# Nanobody side chains at the interface with a HicB antitoxin

The starting design was a 115-residue nanobody (VHH) set against a HicB family antitoxin from a Lachnospiraceae type II toxin-antitoxin system.

Target sequence, possibly one domain of the protein: MEKGNCYIYPAILTYEPQQEISVVFPDLNCATSGVDEKDAINSARELLECVLCGLKADNEDIPKPTNISDIKLKSNEKAVLIDFKC

Starting nanobody: QVQLVESGGALVQPGGSLRLSCAASGFSIKYYVIRWYRQAPGKEREWVAGMNTASGRTSYEDSVKGRFTISRDDARNTVYLQMNSLKPEDTAVYYCNVLITGEYWGQGTQVTVSS

A model of the two together, with the target as the first chain:
Amino acid sequence: MEKGNCYIYPAILTYEPQQEISVVFPDLNCATSGVDEKDAINSARELLECVLCGLKADNEDIPKPTNISDIKLKSNEKAVLIDFKC
Amino acid sequence: QVQLVESGGALVQPGGSLRLSCAASGFSIKYYVIRWYRQAPGKEREWVAGMNTASGRTSYEDSVKGRFTISRDDARNTVYLQMNSLKPEDTAVYYCNVLITGEYWGQGTQVTVSS
Repeated sequence: MEKGNCYIYPAILTYEPQQEISVVFPDLNCATSGVDEKDAINSARELLECVLCGLKADNEDIPKPTNISDIKLKSNEKAVLIDFKC
Repeated sequence: QVQLVESGGALVQPGGSLRLSCAASGFSIKYYVIRWYRQAPGKEREWVAGMNTASGRTSYEDSVKGRFTISRDDARNTVYLQMNSLKPEDTAVYYCNVLITGEYWGQGTQVTVSS
């Protein structure tokens, strides 16, 4: 299988009491969650794959990622990079 | 445009059951985190239950675990909260919420549990 494009998008993790850690992709209009940080990142990678594969299958433009340095974070938020095919 | 409309709130006796609906429009519920919150008189709004629709995973606040069940109907683009064994302390306005690029909230539906 020939190498495809590497996709890297910023995701915002939100920590709230009693809830799973929420993960939002600001560029892809989607979200997921996990029971802890490791699970949240795993779930985000799976979601990124699903969304990107869906956009390609529908011949839709793939949004360009926002620079992680441009993301304004609240005190209970953390920004991470999520990759697919890298 | 994204819109959420809650329904199904009613007056019910302790021990009773209700099913709340959250009808979504302007998006498909497949790839999101959908949540139920409630706000009792004079209290802060609190999280009750959540669903990661991509994985199908559900989670519940401790006081409702085993009594409340969140589910969905993709054909109707609707999320439900089945509330069983209702107690007076469950009295609140119930809101649904979807996490997309931001949070979107419905108008709320009143649930009253009293004898």

Numbering is sequential along each chain and follows no antibody scheme. All structures and outcomes here were computed, and none was measured in a lab.

The nanobody's CDR1 lay along the target strand containing Ala31 and Thr32, pairing with its backbone and reaching Leu47 on a helix. CDR2 met target Thr32 and the acidic pair Glu20 and Asp39, while CDR3 covered target Val24 and Asn29. The binder's framework contributed Trp47, which rested on target loop residues Gln18 and Gln19.

Each variant was made from the best design at that point, the incumbent, and compared with it.

## 1. Arg57→Phe

Binder Arg57, in CDR2, formed salt bridges with target Glu20 and Asp39 and lay against Glu20 and Val35. Carrying Arg57→Phe, the binder was predicted to interact more weakly than the incumbent, and the change was dropped. No reliable pose emerged. An aromatic ring can cover a valine but cannot balance two carboxylates, which was the likely problem.

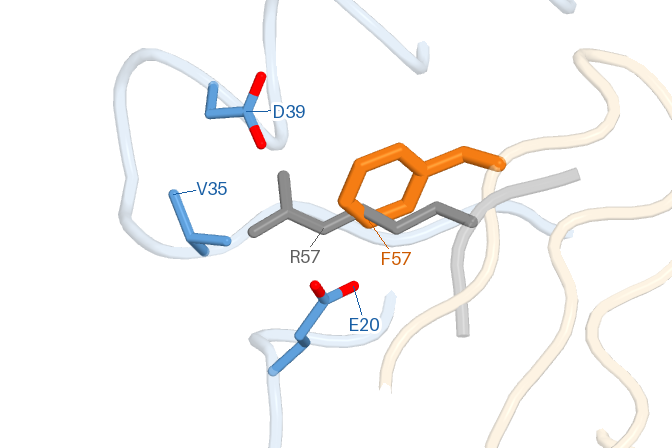
Arg57→Phe beside target Glu20, Val35 and Asp39, with the old side chain gray, the new one orange and target residues blue. Throughout, dashed lines are the polar contacts of just the one model drawn; the text goes by what most predictions agree on, which may be fewer bonds.

## 2. Arg35→Glu

Binder Arg35, in CDR1, hydrogen-bonded to target Gln19. In this variant, predicted recognition of the target was poorer, so arginine stayed. The complex could not be modelled with confidence. Glutamate probably both lost the hydrogen bond and brought negative charge toward a target loop already carrying Glu16 and Glu20.

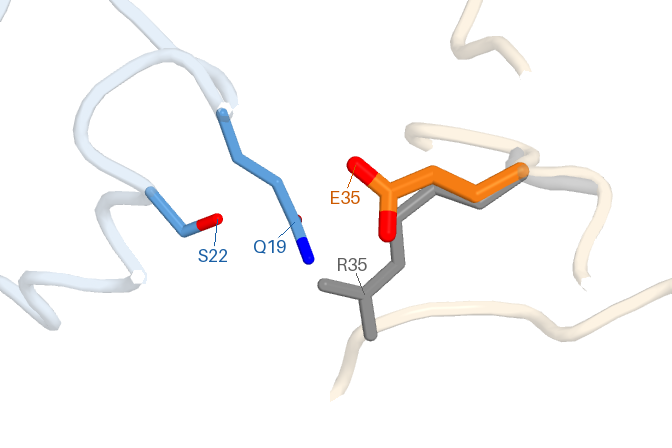
Arg35→Glu overlaid on the incumbent's pose, with target Gln19 and Ser22.

## 3. Ser59→Gln

Binder Ser59, in CDR2, only grazed target Glu20. The predicted effect of Ser59→Gln on binding was about neutral, and the incumbent stood. The longer side chain settled against Glu20, while binder Val33 lost its contact with target Ala31. There seemed to be room for a neutral polar residue here, but little to gain from it.

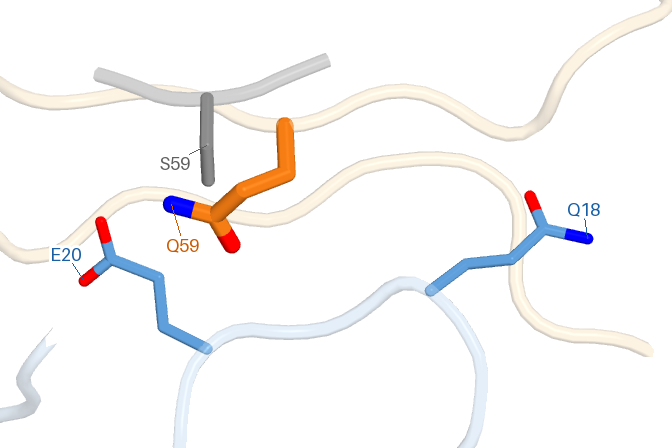
Ser59→Gln with target Gln18 and Glu20.

## 4. Arg57→Leu

This change put an aliphatic side chain in place of the binder arginine bridging target Glu20 and Asp39. The modelled interaction was weaker than the incumbent's, and leucine was discarded. Its placement was too uncertain to read contacts from. Leucine can mimic part of arginine's hydrocarbon stem, but it lacks the charged tip that the acids probably needed.

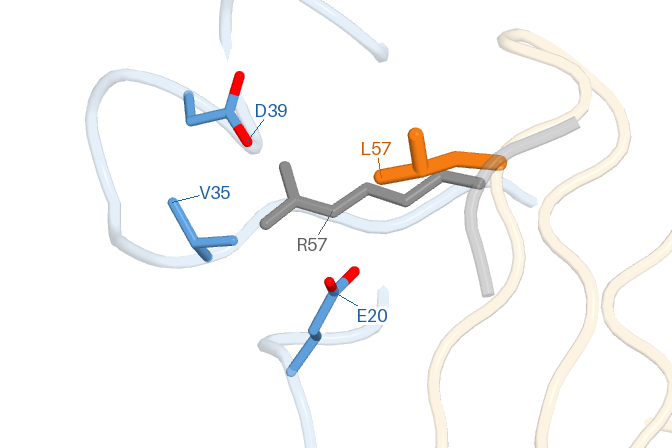
Arg57→Leu with target Glu20, Val35 and Asp39.

## 5. Arg57→Val

The same arginine, which also touched target Val35, was shortened to valine. Predicted recognition was poorer, and the incumbent remained. Again there was no dependable pose. With hydrophobic residues of different sizes faring alike, the missing charge looked a better explanation than shape.

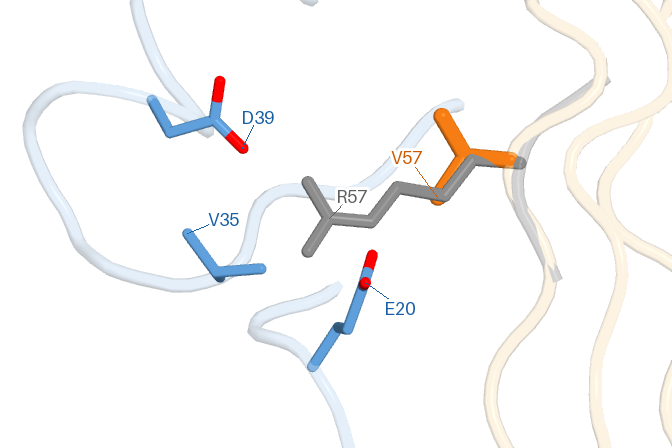
Arg57→Val superimposed on the incumbent's pose, with target Glu20, Val35 and Asp39.

## 6. Arg35→Tyr

Here tyrosine replaced the binder arginine that hydrogen-bonded to target Gln19. The computed effect on binding was detrimental, and the change was not kept. The binding geometry was left unresolved. Tyrosine can donate a hydrogen bond, but like glutamate it lacks arginine's positive charge and long, flexible reach, either of which may have mattered beside this acidic loop.

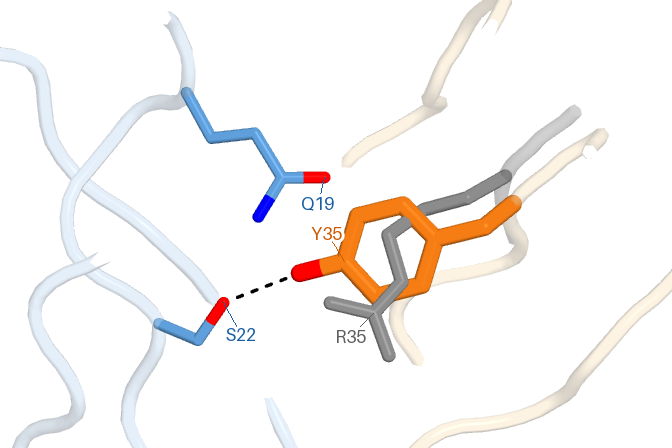
Arg35→Tyr with target Gln19 and Ser22.

## 7. Asn52→Leu

Binder Asn52, in CDR2, sat against target Thr32 and hydrogen-bonded to it. Carrying leucine, the binder formed a weaker predicted interaction than the incumbent, so asparagine stayed. No convincing arrangement of the complex was found. Leucine has a similar outline but no polar group, suggesting that this spot on the strand needed a hydrogen-bonding partner.

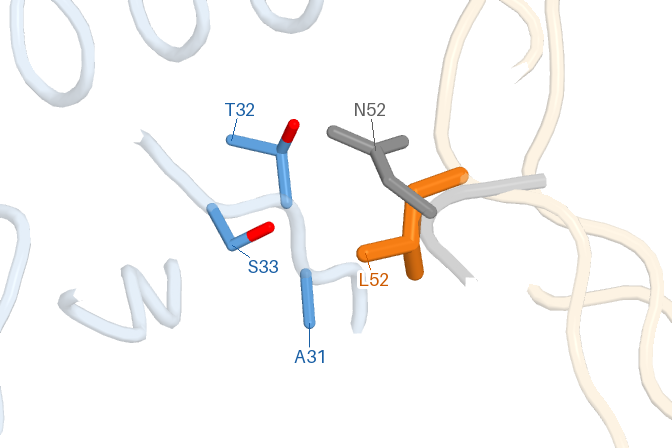
Asn52→Leu with target Ala31, Thr32 and Ser33.

## 8. Leu99→Met

Binder Leu99, in CDR3, made nonpolar contacts with target Val24 and Ala31. In the Leu99→Met variant, modelled recognition was poorer, and leucine was retained. The pose was uncertain. Methionine is also hydrophobic, so leucine's compact, branched shape may have been what suited these small residues.

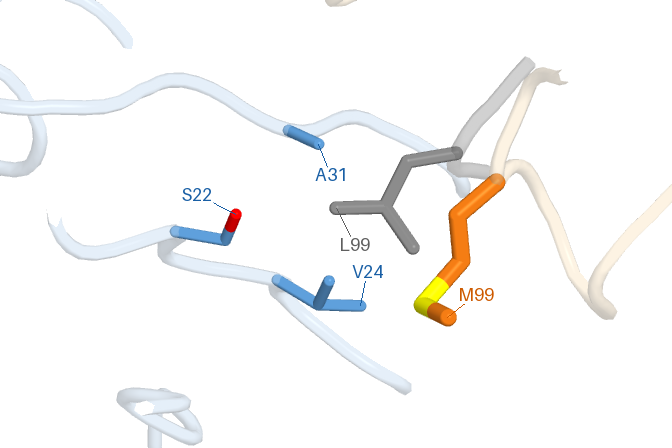
Leu99→Met placed on the incumbent's pose, with target Ser22, Val24 and Ala31.

## 9. Tyr31→Arg

Binder Tyr31, in CDR1, shared a backbone-to-backbone hydrogen bond with target Ala31 and leaned on Leu47. The effect of arginine on predicted binding was detrimental, and it was set aside. It gave no trustworthy pose. Arginine could in principle make the same backbone bond, so the likelier cost was trading a ring for a charge beside a hydrophobic part of the helix.

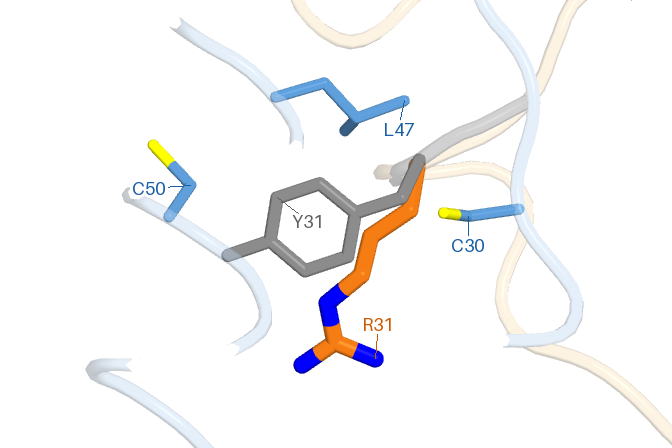
Tyr31→Arg overlaid on the incumbent's pose, with target Cys30, Leu47 and Cys50.

## 10. Ser59→Asp

Aspartate replaced the binder serine that brushed target Glu20. This binder's expected interaction was weaker than the incumbent's, and serine stayed. The model could not place it with confidence. Since the larger, neutral glutamine had been tolerated, repulsion from Glu20 was more plausible than crowding.

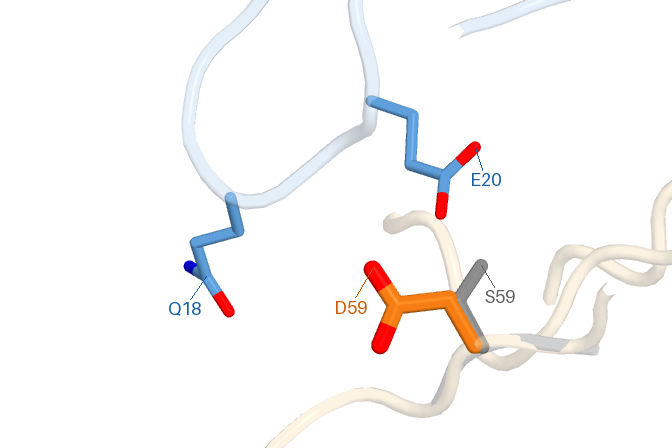
Ser59→Asp superimposed on the incumbent's pose, with target Gln18 and Glu20.

## 11. Thr101→Leu

Binder Thr101, in CDR3, hydrogen-bonded to target Asn29. With leucine there, predicted recognition was poorer, and the incumbent was unchanged. No firm pose was obtained. The change removed a hydroxyl and added bulk, and either could have been unwelcome at this polar contact.

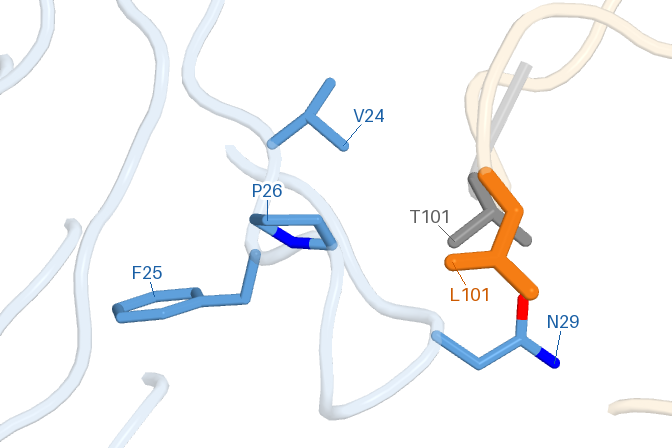
Thr101→Leu with target Val24, Phe25, Pro26 and Asn29.

## 12. Val33→Ala

Binder Val33, in CDR1, rested on target Ala31 and Thr32. The modelled effect of Val33→Ala on binding was detrimental, so valine was kept. How the variant would sit remained unclear. The shorter side chain probably left a gap over the strand, and alanine also favors strand conformations less than valine does.

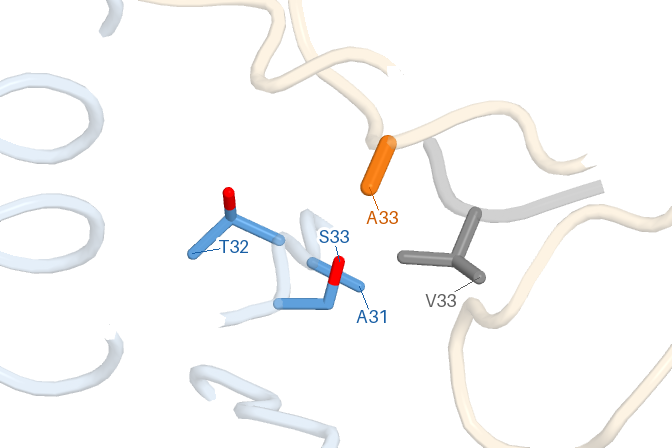
Val33→Ala with target Ala31, Thr32 and Ser33.

## 13. Ile100→Asp

Binder Ile100, in CDR3, lay against target Asn29. Carrying Ile100→Asp, the binder formed a stronger predicted interaction than the incumbent and took its place.

The contacts did not explain this. Asp100 only skimmed target Val24 and Asn29, and binder Thr101 lost its hydrogen bond to Asn29. Perhaps a polar residue suited this partly exposed position or the loop's shape better than isoleucine.

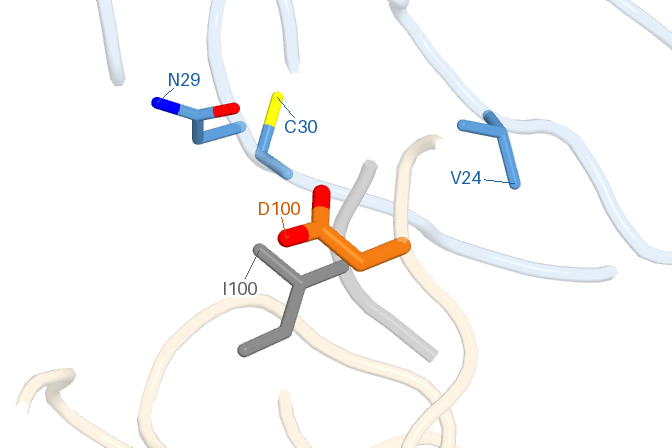
Ile100→Asp with target Val24, Asn29 and Cys30.

## 14. Ala54→Phe

Binder Ala54, in CDR2, had no consistent contact with the target. In the Ala54→Phe variant, predicted recognition was far better, and it became the incumbent, with Asp100 carried along.

The ring nestled against target Thr32 on the strand and Glu46, Leu47 and Cys50 on the helix. It probably filled a largely nonpolar niche that alanine was too short to reach, burying new surface without giving up an existing side-chain interaction.

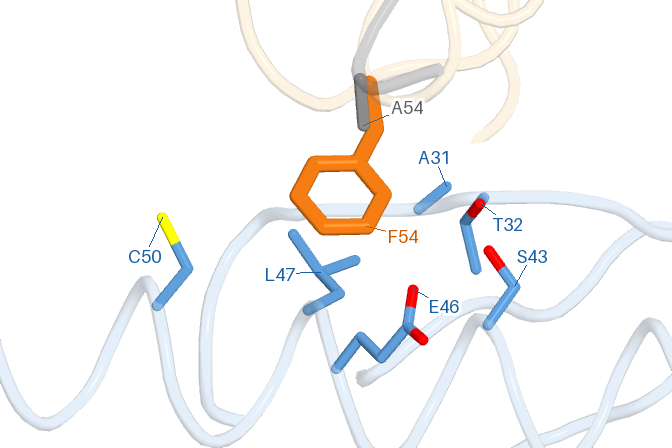
Ala54→Phe with target Ala31, Thr32, Ser43, Glu46, Leu47 and Cys50.

## 15. Arg57→Phe

This change was revisited with Phe54 and Asp100 in place, where binder Arg57 still touched target Glu20 and formed salt bridges with it and Asp39. The predicted effect on binding was strongly detrimental, and arginine stayed.

This time the contacts could be read: Phe57 lay against Glu20, but both salt bridges were gone. Binder Tyr37, in the framework, also lost a hydrogen bond to target Gln19, while binder Arg35 gained packing against that glutamine. The improved interface apparently still depended on charge pairing at position 57.

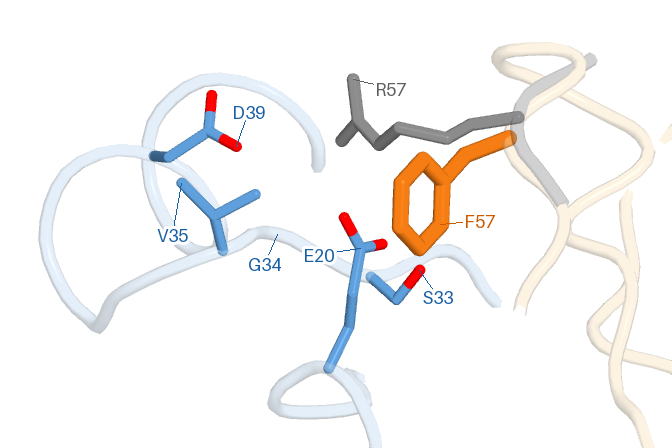
Arg57→Phe with target Glu20, Ser33, Gly34, Val35 and Asp39.

## 16. Tyr32→Lys

Binder Tyr32, in CDR1, hydrogen-bonded to the backbone of target Asn29 and covered Asn29 and Cys30. Carrying lysine, the binder was predicted to interact more strongly than the incumbent, and the change joined Phe54 and Asp100.

Lys32 kept a hydrogen bond to that backbone but gave up the ring's packing. The gains appeared elsewhere: binder Tyr31 reached target Val51, Asp100 settled against target Asn29, and Thr101 recovered its hydrogen bond to Asn29. A slimmer side chain may have let both loops seat more closely.

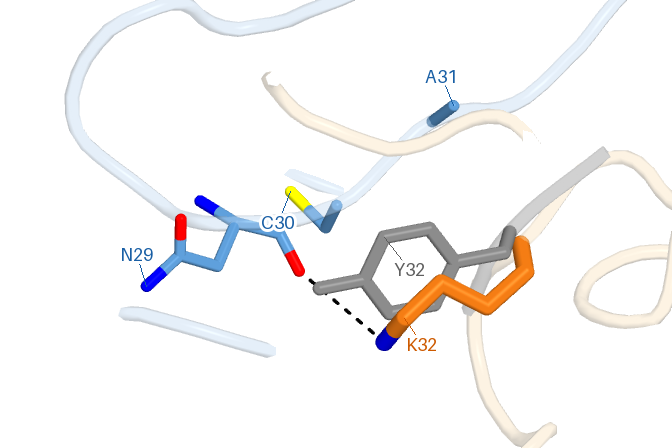
Tyr32→Lys with target Asn29, Cys30 and Ala31.

## 17. Asn52→Thr

By now binder Asn52 lay against target Thr32 and hydrogen-bonded to Thr32 and Ser33, including the latter's backbone. In the Asn52→Thr variant, predicted recognition was essentially intact, and the incumbent stood. Threonine kept the packing on Thr32 and a hydrogen bond to Ser33. Taken with the leucine result, this suggested that a small polar side chain mattered more than asparagine's exact bonding pattern.

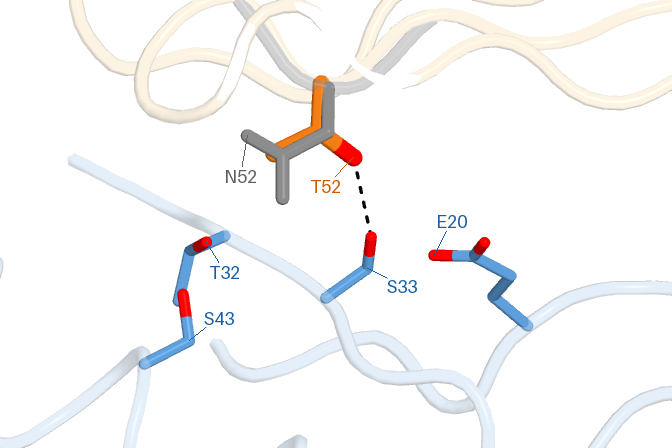
Asn52→Thr with target Glu20, Thr32, Ser33 and Ser43.

## 18. Leu99→Trp

In the incumbent, binder Leu99 rested on target Val24. The computed effect of tryptophan on binding was detrimental, and leucine stayed. Trp99 still met Val24 but found no additional partner, and binder Asp100 lost its packing against target Asn29. The large ring may have displaced CDR3, which, like the methionine result, pointed to a site sensitive to shape.

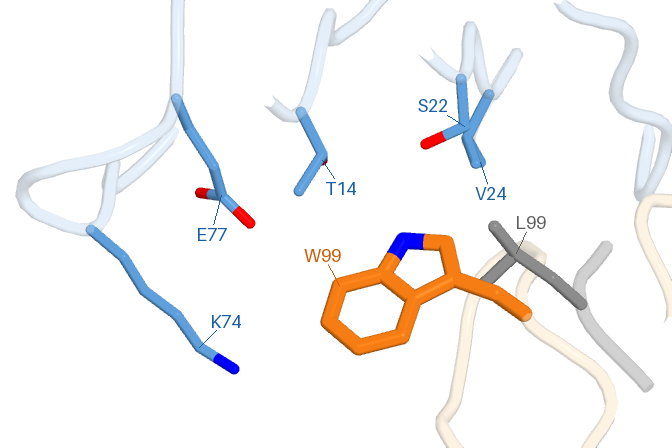
Leu99→Trp with target Thr14, Ser22, Val24, Lys74 and Glu77.

## The resulting design

The overall best was variant 16, carrying Tyr32→Lys/Ala54→Phe/Ile100→Asp. Its interface was modelled with confidence, and its predicted binding was far better than the starting design's.

Final nanobody: QVQLVESGGALVQPGGSLRLSCAASGFSIKYKVIRWYRQAPGKEREWVAGMNTFSGRTSYEDSVKGRFTISRDDARNTVYLQMNSLKPEDTAVYYCNVLDTGEYWGQGTQVTVSS

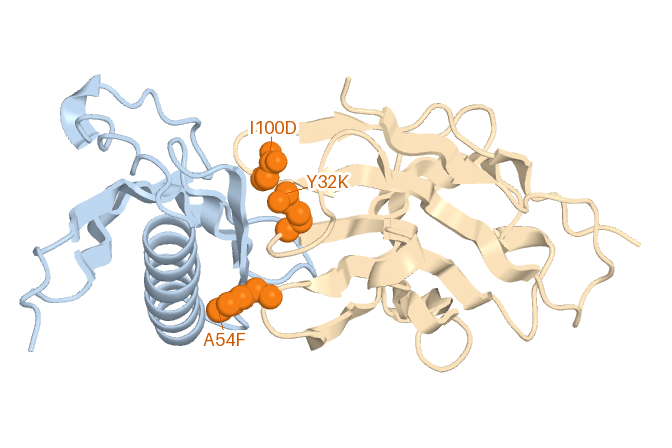
The whole final complex, with the target pale blue, the binder pale orange and the side chains that differ from the start as orange spheres.

## What this target wants from a binder

The predictions favor hydrophobic cover where the target's strand meets its helix. Binder Phe54, the largest predicted gain, filled the space by target Thr32, Glu46, Leu47 and Cys50. Binder Tyr31 covered target Leu47, Cys50 and Val51 while pairing with the backbone of Ala31. Along the strands, compact branched residues were preferred: binder Val33 over target Ala31 and Thr32, and binder Leu99 over target Val24.

At the acidic patches, the predictions favor arginine. In the final model, binder Arg57 paired with target Glu20 and Asp39, and binder Arg35 paired with Glu16 and hydrogen-bonded to Gln19. Framework residues Tyr37 and Trp47 also met the target's Gln19 loop, though neither was varied.

Elsewhere they favor polar side chains. Binder position 52 accepted asparagine or threonine against target Thr32 and Ser33. Around target Asn29, the preferred binder residues were Lys32, Asp100 and Thr101, the last also hydrogen-bonding to the backbone of target Phe25 and Pro26.

In the binder, the predictions argue against hydrophobic replacements for Arg57, glutamate or tyrosine at 35, and aspartate at 59. They also disfavor leucine at 52 or 101, arginine at 31, alanine at 33, and methionine or tryptophan at 99. Added bulk paid off in the models where it filled an unused niche, while the existing salt bridges were best left in place.